# A nanobody against a phage protein of the N4 Gp49/Sf6 gene 66 family

This site poses a problem of mixed chemistry. Along a helical face, isoleucines and aromatic rings lie among charged and polar side chains, and a nearby strand offers backbone groups for hydrogen bonding. A binder has to cover the greasy parts while still accommodating the polar ones.

The target is a Gammaproteobacteria protein of the N4 Gp49/phage Sf6 gene 66 family, possibly a single domain of it, and the binder is a 126-residue nanobody (VHH). All structures and changes in binding described here are computed, and none is measured.

Target sequence: MTERVTQEHLESIITDKKFHRLTETLTICVLTLRNGFTVTGESACVSPATYNQEIGERIAFENAFNKLWQLEGYVLKNKLAGF

Starting nanobody: QVQLQESGGGLVQAGGSLRLSCAASERNHSIIAVGWFRQGPGKEREFAAAIFSYSGDTYYADSVKGRFTISRDNDKNTVYLQMNSLKPDDTAVYYCAAMANSTDTDIFSESLYDYWGQGTQVTVSS

Structure prediction before any mutation:
Amino acid sequence: MTERVTQEHLESIITDKKFHRLTETLTICVLTLRNGFTVTGESACVSPATYNQEIGERIAFENAFNKLWQLEGYVLKNKLAGF
Amino acid sequence: QVQLQESGGGLVQAGGSLRLSCAASERNHSIIAVGWFRQGPGKEREFAAAIFSYSGDTYYADSVKGRFTISRDNDKNTVYLQMNSLKPDDTAVYYCAAMANSTDTDIFSESLYDYWGQGTQVTVSS
Repeated sequence: MTERVTQEHLESIITDKKFHRLTETLTICVLTLRNGFTVTGESACVSPATYNQEIGERIAFENAFNKLWQLEGYVLKNKLAGF
Repeated sequence: QVQLQESGGGLVQAGGSLRLSCAASERNHSIIAVGWFRQGPGKEREFAAAIFSYSGDTYYADSVKGRFTISRDNDKNTVYLQMNSLKPDDTAVYYCAAMANSTDTDIFSESLYDYWGQGTQVTVSS
């Protein structure tokens, strides 16, 4: 057990990554973690004419991944405190 | 607050190379992308390159594609812009910028970037 959460650890717990275009302008990334928990991230463009799948998926992924820091930080804090 | 510090600018002959650095004062996990913008004499500031924090994917303006390479060193909280085959038209003040907490996909727009460095001058002589 380390004293801090690392990006390599966060990457290691992701077991699935899916993208969904839910509207003409909205993309959702769904990350599934190895314990079955899920997190999401989103991206949007101003109009359908400016839709870009590649960039939309990247933004949505970055926003989903970003949530893992607080989740795993909480888990580490519990372990260090004996819970 | 994240503070960004550019370095590596200077005077170089056409055809030459420079490497710019952008050091962040601290790690900020809400930063999802770091980009370089440039402003030439009498011109508006324009997008040059960007790199995403977690995916590592890179994007380039057409005017620099194939000549510039953006990269990062997470251990040093530093993003680099390697500029090769420089042309007089590349003369500009180069700014490092960071994007946080955005869902908007218009990553080429400076309005999406929340933190900015002071800029470093690159001058390419003919």

Numbering runs sequentially along each chain, with no antibody scheme applied. Each mutant is made from the running best and compared with it, and mutations always refer to the nanobody.

At the start, CDR2 lies across the target's helical stretch from Ile55 to Trp69, with CDR1 alongside. CDR3 reaches the same face and also pairs with the target's strand at Ala44.

## The helical face and the neighboring strand

The short version for Y59L: binding is predicted to be better. In CDR2, Tyr59 rests against the target's Glu54 and Ile55, whereas Leu59 keeps only Ile55. Contact with the target's Ile59 also passes from the nanobody's Ile107 to its Thr105. A compact aliphatic side chain may be a better partner for the isoleucine than a long phenol is. The mutant becomes the running best.

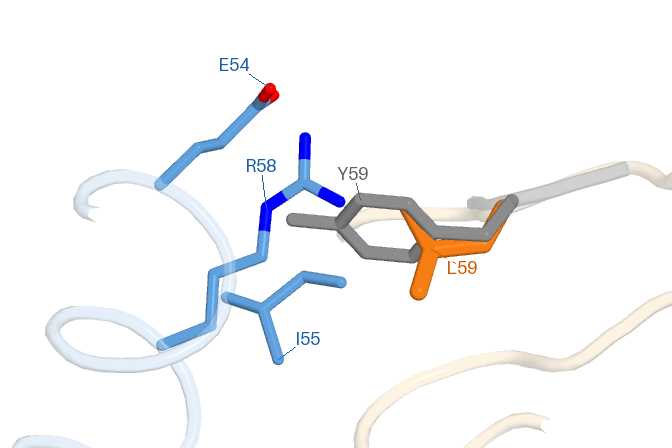
Y59L beside the target's Glu54, Ile55 and Arg58, with the old side chain in gray, the new one in orange and target residues in blue. Dashes in these pictures mark polar contacts in a single prediction; the text counts only contacts that most of the models share.

When F52E and T103S are introduced together, predicted binding is greatly weakened. Phe52 in CDR2 normally lies over the target's Arg58, Ile59 and Glu62. Thr103 in CDR3 touches the target's Glu42 and pairs backbone to backbone with its Ala44. The mutant cannot be placed reliably on the target, so its contacts are unknown. Trading a ring for an acid near Glu62 is a plausible cause, but the loss of the threonine's methyl group could contribute. Neither mutation is kept.

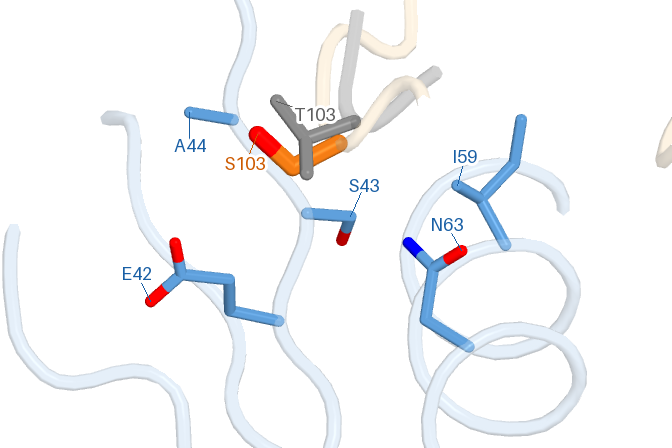
T103S with the target's Glu42, Ser43, Ala44, Ile59 and Asn63.

Modeling suggests that with S102T the nanobody retains about the same affinity. This CDR3 residue hydrogen-bonds to the target's Asn63 through backbone, and threonine does so just as serine does. The extra methyl group finds no new partner, and the running best keeps Ser102.

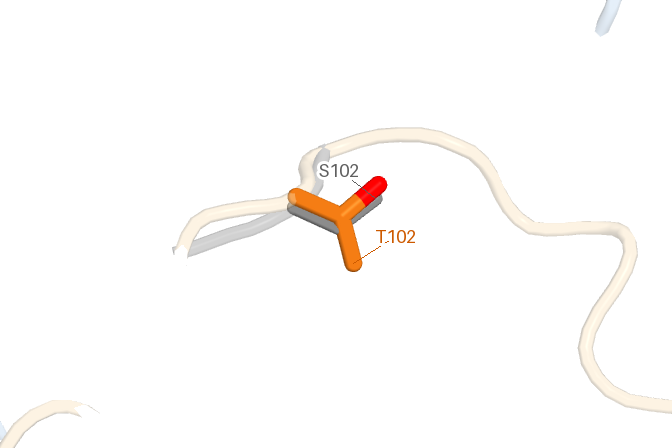
S102T, with no target residue close enough to be drawn.

With F52D alone, predicted binding gets far worse. The phenyl ring that covers the target's Arg58, Ile59 and Glu62 gives way to a short carboxylate, and again no dependable binding arrangement emerges. Arg58 might look like a partner for an acid, but aspartate probably leaves the isoleucine uncovered and repels Glu62. The same reasoning would fit the earlier glutamate. Phe52 stays.

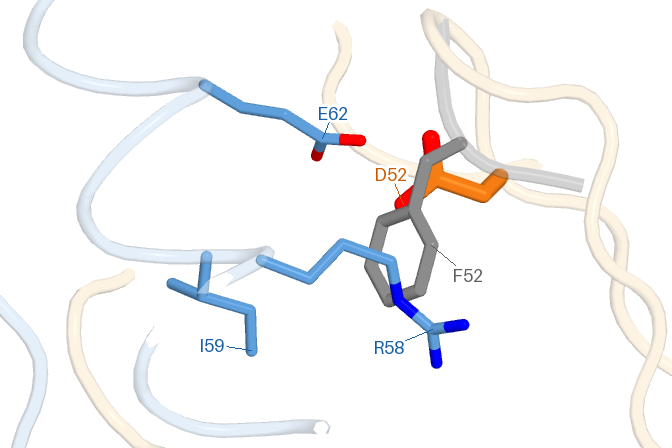
F52D with the target's Arg58, Ile59 and Glu62.

## The CDR2 tip and the CDR3 flank

Scoring Y54F with F108D suggests poorer binding. At the tip of CDR2, Phe54 preserves the tyrosine's contacts with the target's Glu62, Phe65, Asn66 and Trp69, as well as backbone hydrogen bonds to Gln7 and Glu62. Lacking a hydroxyl, it gives up the hydrogen bond to Trp69. In CDR3, Phe108 leans on the target's Ile55, while Asp108 has no lasting contact, and Thr105 also slips off the target's Ile59. Either the missing polar bond or the reduced hydrophobic cover could explain the result, and both mutations are dropped.

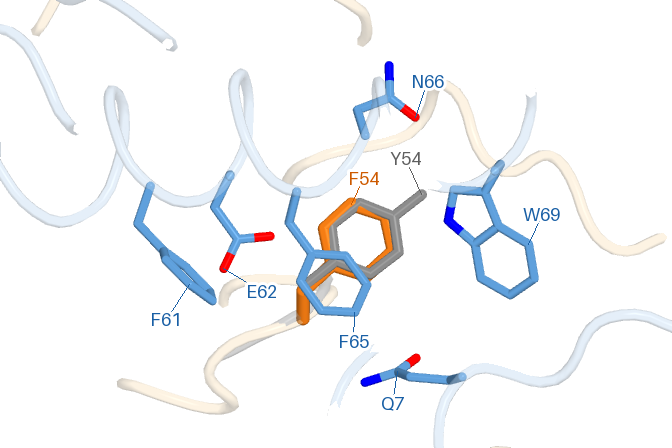
Y54F among the target's Gln7, Phe61, Glu62, Phe65, Asn66 and Trp69.

For S53A with D57L, the short version is that binding is expected to be much worse. In CDR2, Ser53 makes a backbone hydrogen bond to the target's Glu62, and Asp57 forms a salt bridge with the target's Arg58. The model finds no convincing way to seat this mutant. Leucine cannot form the salt bridge, and alanine removes a hydroxyl that may help shape the loop, but their effects cannot be separated. The running best is unchanged.

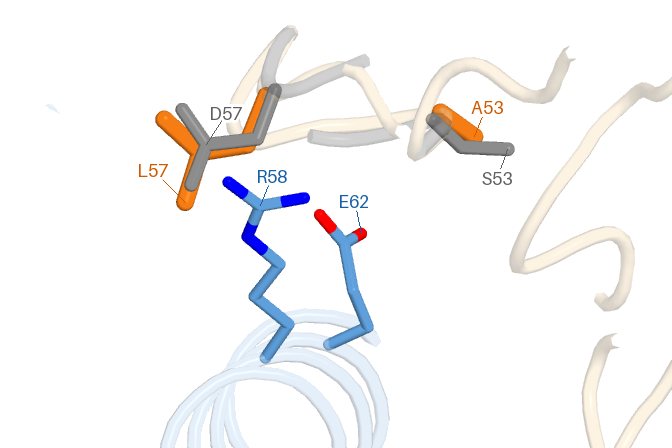
D57L and S53A with the target's Arg58 and Glu62.

Introducing S53V and D104F into the running best weakens predicted binding. Val53 keeps the backbone hydrogen bond to the target's Glu62. In CDR3, Asp104 only grazes the target's Ala44, Val46 and Ile59, and Phe104 merely brushes Ala44 and Ile59. Next door, Thr105 loses its contact with the target's Ser43. The added hydrophobic bulk gains no firm contact and may disturb the fit along the strand, although neither mutation is isolated. Both are discarded.

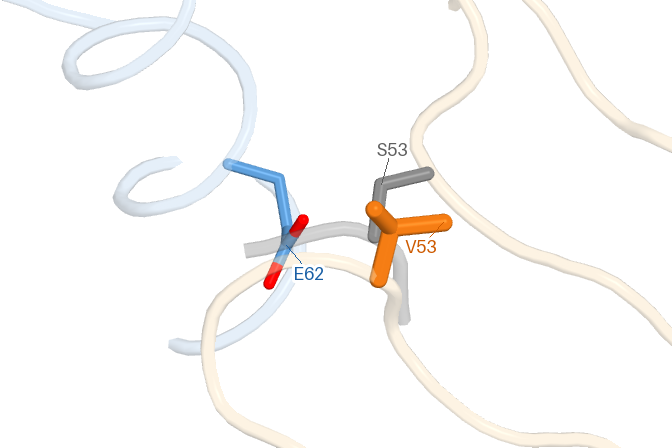
S53V beside the target's Glu62.

Upon I107W, the nanobody is modeled to lose a great deal of affinity. Both isoleucine and tryptophan at this CDR3 position contact the target's Ile55, so the contacts do not explain the drop. One possibility is that the broad, rigid indole crowds a space suited to a smaller side chain. Ile107 is retained.

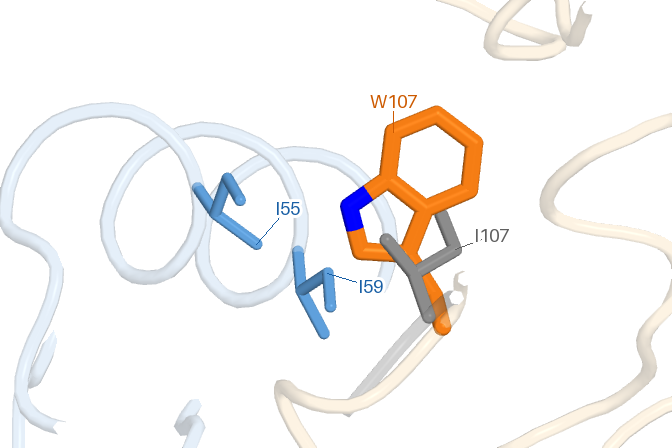
I107W with the target's Ile55 and Ile59.

When it comes to S55R, predicted binding gets worse. Ser55 in CDR2 sits against the target's Phe61 and hydrogen-bonds to Glu62 through both backbone and side chain. Arginine could in principle pair with that glutamate, yet it holds no stable contact with the target.

The effects spread to Tyr54, which loses its close fit against the target's Glu62 and Asn66 and its hydrogen bond to Trp69, and bonds to Glu11 instead. The nanobody's Ile32 picks up the target's Ile59, but its Arg27 comes near the like-charged Arg4 of the target. The long side chain seems to unseat the loop, and Ser55 stays.

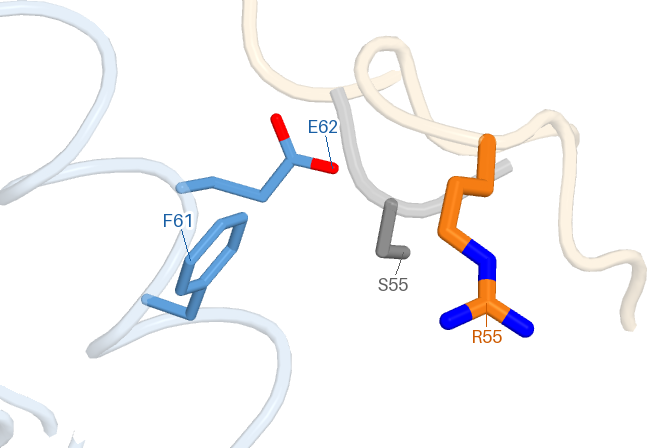
S55R with the target's Phe61 and Glu62.

## CDR1 and the loop around the target's Glu62

Scoring S30D together with V34T points to better binding. Both positions belong to CDR1. Residue 30 only skims the target's Asn66, whether it is serine or aspartate, and residue 34 has no persistent target contact in either form. The contacts leave the gain unexplained. An effect on loop shape or electrostatics is possible, and neither mutation can be credited alone. Both enter the running best.

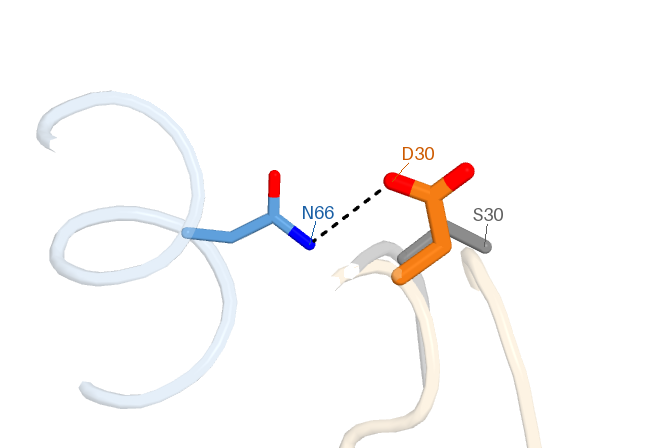
S30D near the target's Asn66.

In short, D30G with S53F is predicted to weaken binding. Gly30 remains in glancing contact with the target's Asn66, and Phe53 preserves the backbone hydrogen bond to Glu62. The nanobody's Tyr54 even gains a hydrogen bond to Asn66, so the contacts do not account for the decline. Glycine may loosen CDR1, or the ring may crowd CDR2. The running best keeps Asp30 and Ser53.

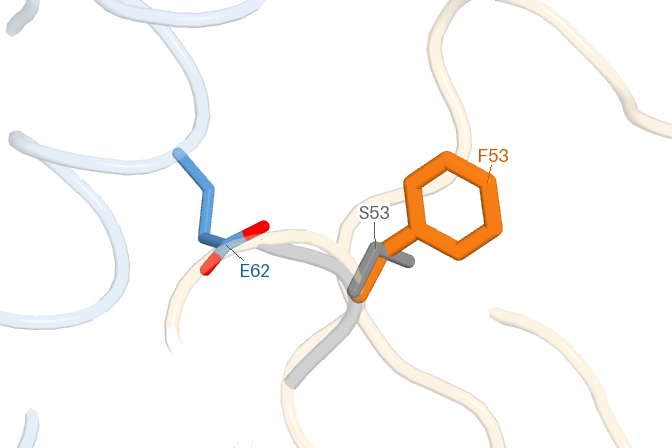
S53F beside the target's Glu62.

When S53T is introduced, predicted binding is left essentially unchanged. The backbone hydrogen bond to the target's Glu62 persists, and threonine is small, neutral and carries a hydroxyl, like serine. Valine has a similar shape without the hydroxyl, but it appears only alongside D104F, so this does not prove that the hydroxyl matters. With nothing gained, Ser53 remains.

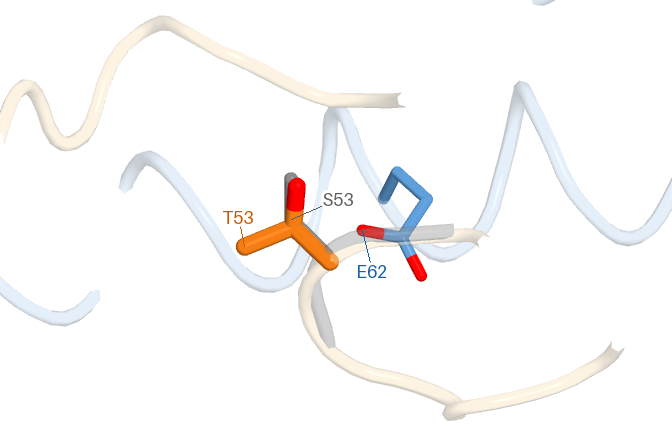
S53T beside the target's Glu62.

Modeling indicates that F52I with S53N costs the nanobody much of its affinity. No trustworthy complex is obtained, leaving the fate of the CDR2 contacts with the target's Arg58, Ile59 and Glu62 unknown. Isoleucine is hydrophobic but lacks the flat face of phenylalanine, which may be what spans this patch so well. Asparagine at position 53 could also be responsible. Neither mutation is carried forward.

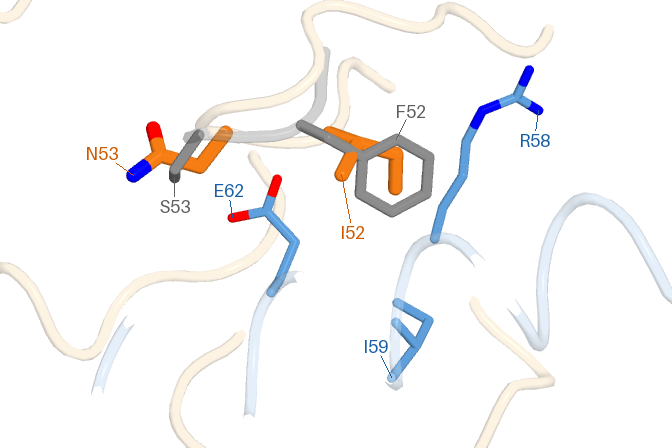
F52I and S53N with the target's Arg58, Ile59 and Glu62.

As for S55N, predicted binding gets much worse. Asn55 loses the serine's contact with the target's Phe61 and its hydrogen bonds to Glu62, which it now hardly reaches. The neighboring Phe52 and Tyr54 no longer lie against Glu62, and Ser53 loses its backbone bond to it. New contacts, from Tyr54 to the target's Glu11 and from Ile32 to the target's Ile59, do not compensate.

Asparagine fares worse than the larger arginine, so size alone is not the explanation. Both results suggest that the short reach of serine's hydroxyl holds the loop in register on Glu62. Ser55 is kept.

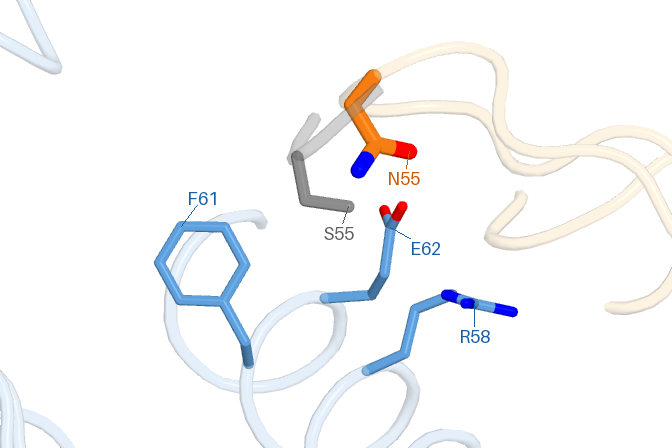
S55N with the target's Arg58, Phe61 and Glu62.

The scores for A33L suggest better binding. Neither alanine nor leucine at this CDR1 position makes sustained contact with the target. Elsewhere, the nanobody's Thr105 gains contact with the target's Ile55, while its Leu59 gives that contact up. The benefit is probably indirect, with leucine perhaps filling space among the loops and adjusting how CDR3 sits. The mutant becomes the running best.

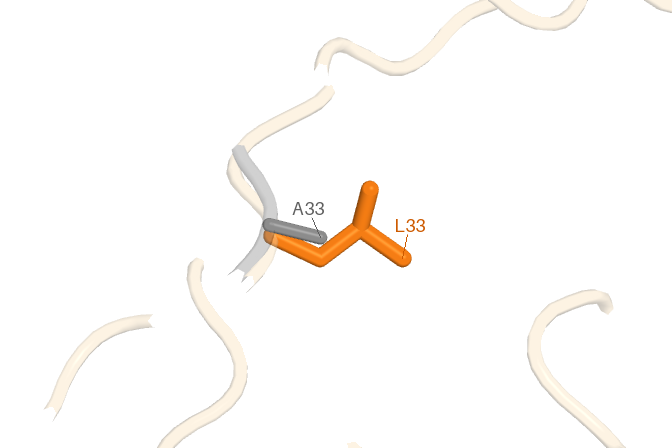
A33L, with no target residue near enough to be drawn.

The short version for S53D: binding is predicted to be far worse. The backbone hydrogen bond to the target's Glu62 disappears, leaving only a marginal contact. Valine, phenylalanine and threonine all preserve that bond, which points to repulsion between the new carboxylate and Glu62 as the likely cause. Ser53 stays.

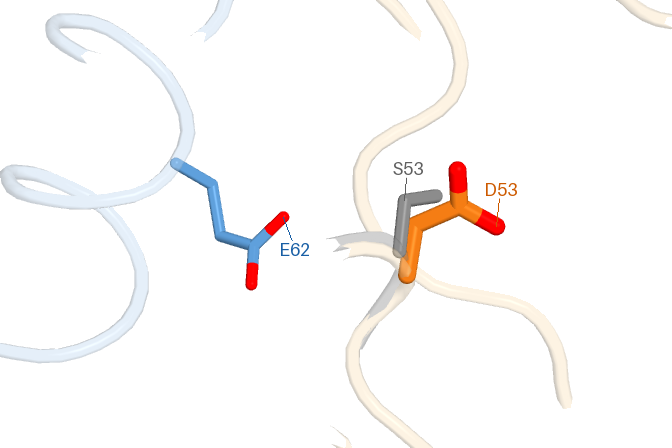
S53D beside the target's Glu62.

## The whole interface

The best design overall carries S30D, A33L, V34T and Y59L. It is predicted to bind far better than the starting nanobody, and its interface is modeled with confidence.

Final nanobody: QVQLQESGGGLVQAGGSLRLSCAASERNHDIILTGWFRQGPGKEREFAAAIFSYSGDTLYADSVKGRFTISRDNDKNTVYLQMNSLKPDDTAVYYCAAMANSTDTDIFSESLYDYWGQGTQVTVSS

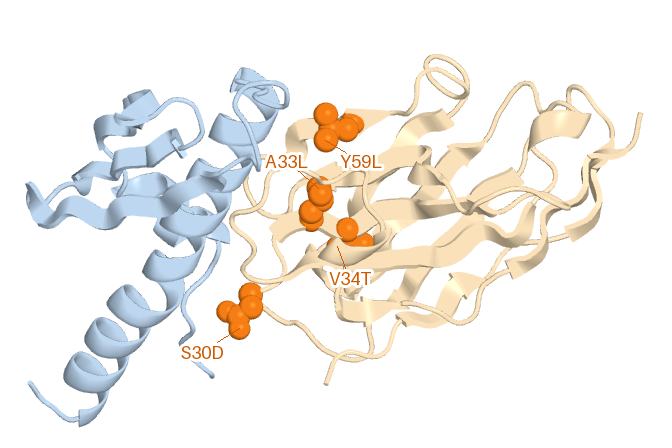
The final complex, with the target in pale blue, the nanobody in pale orange and the side chains that differ from the start as orange spheres.

The predictions favor keeping the CDR2 arrangement around the target's Glu62. That means an aromatic ring at nanobody position 52 over Arg58, Ile59 and Glu62, a small neutral residue such as serine or threonine at 53, and serine at 55. Tyr54 against the target's Phe65, Asn66 and Trp69, and Asp57 paired with its Arg58, also look worth keeping, although each is changed only together with another residue.

In CDR3, the favored design pairs the backbones of Thr103 and Thr105 with the target's Ala44, and covers the target's Ile55 with Thr105, Ile107 and Phe108. Serine and threonine serve about equally at 102. The predicted gains come from the margins of the interface: leucines at 33 and 59, and Asp30 with Thr34 as a pair. The changes to avoid, according to the predictions, are acids at 52 or 53, arginine or asparagine at 55, and tryptophan at 107.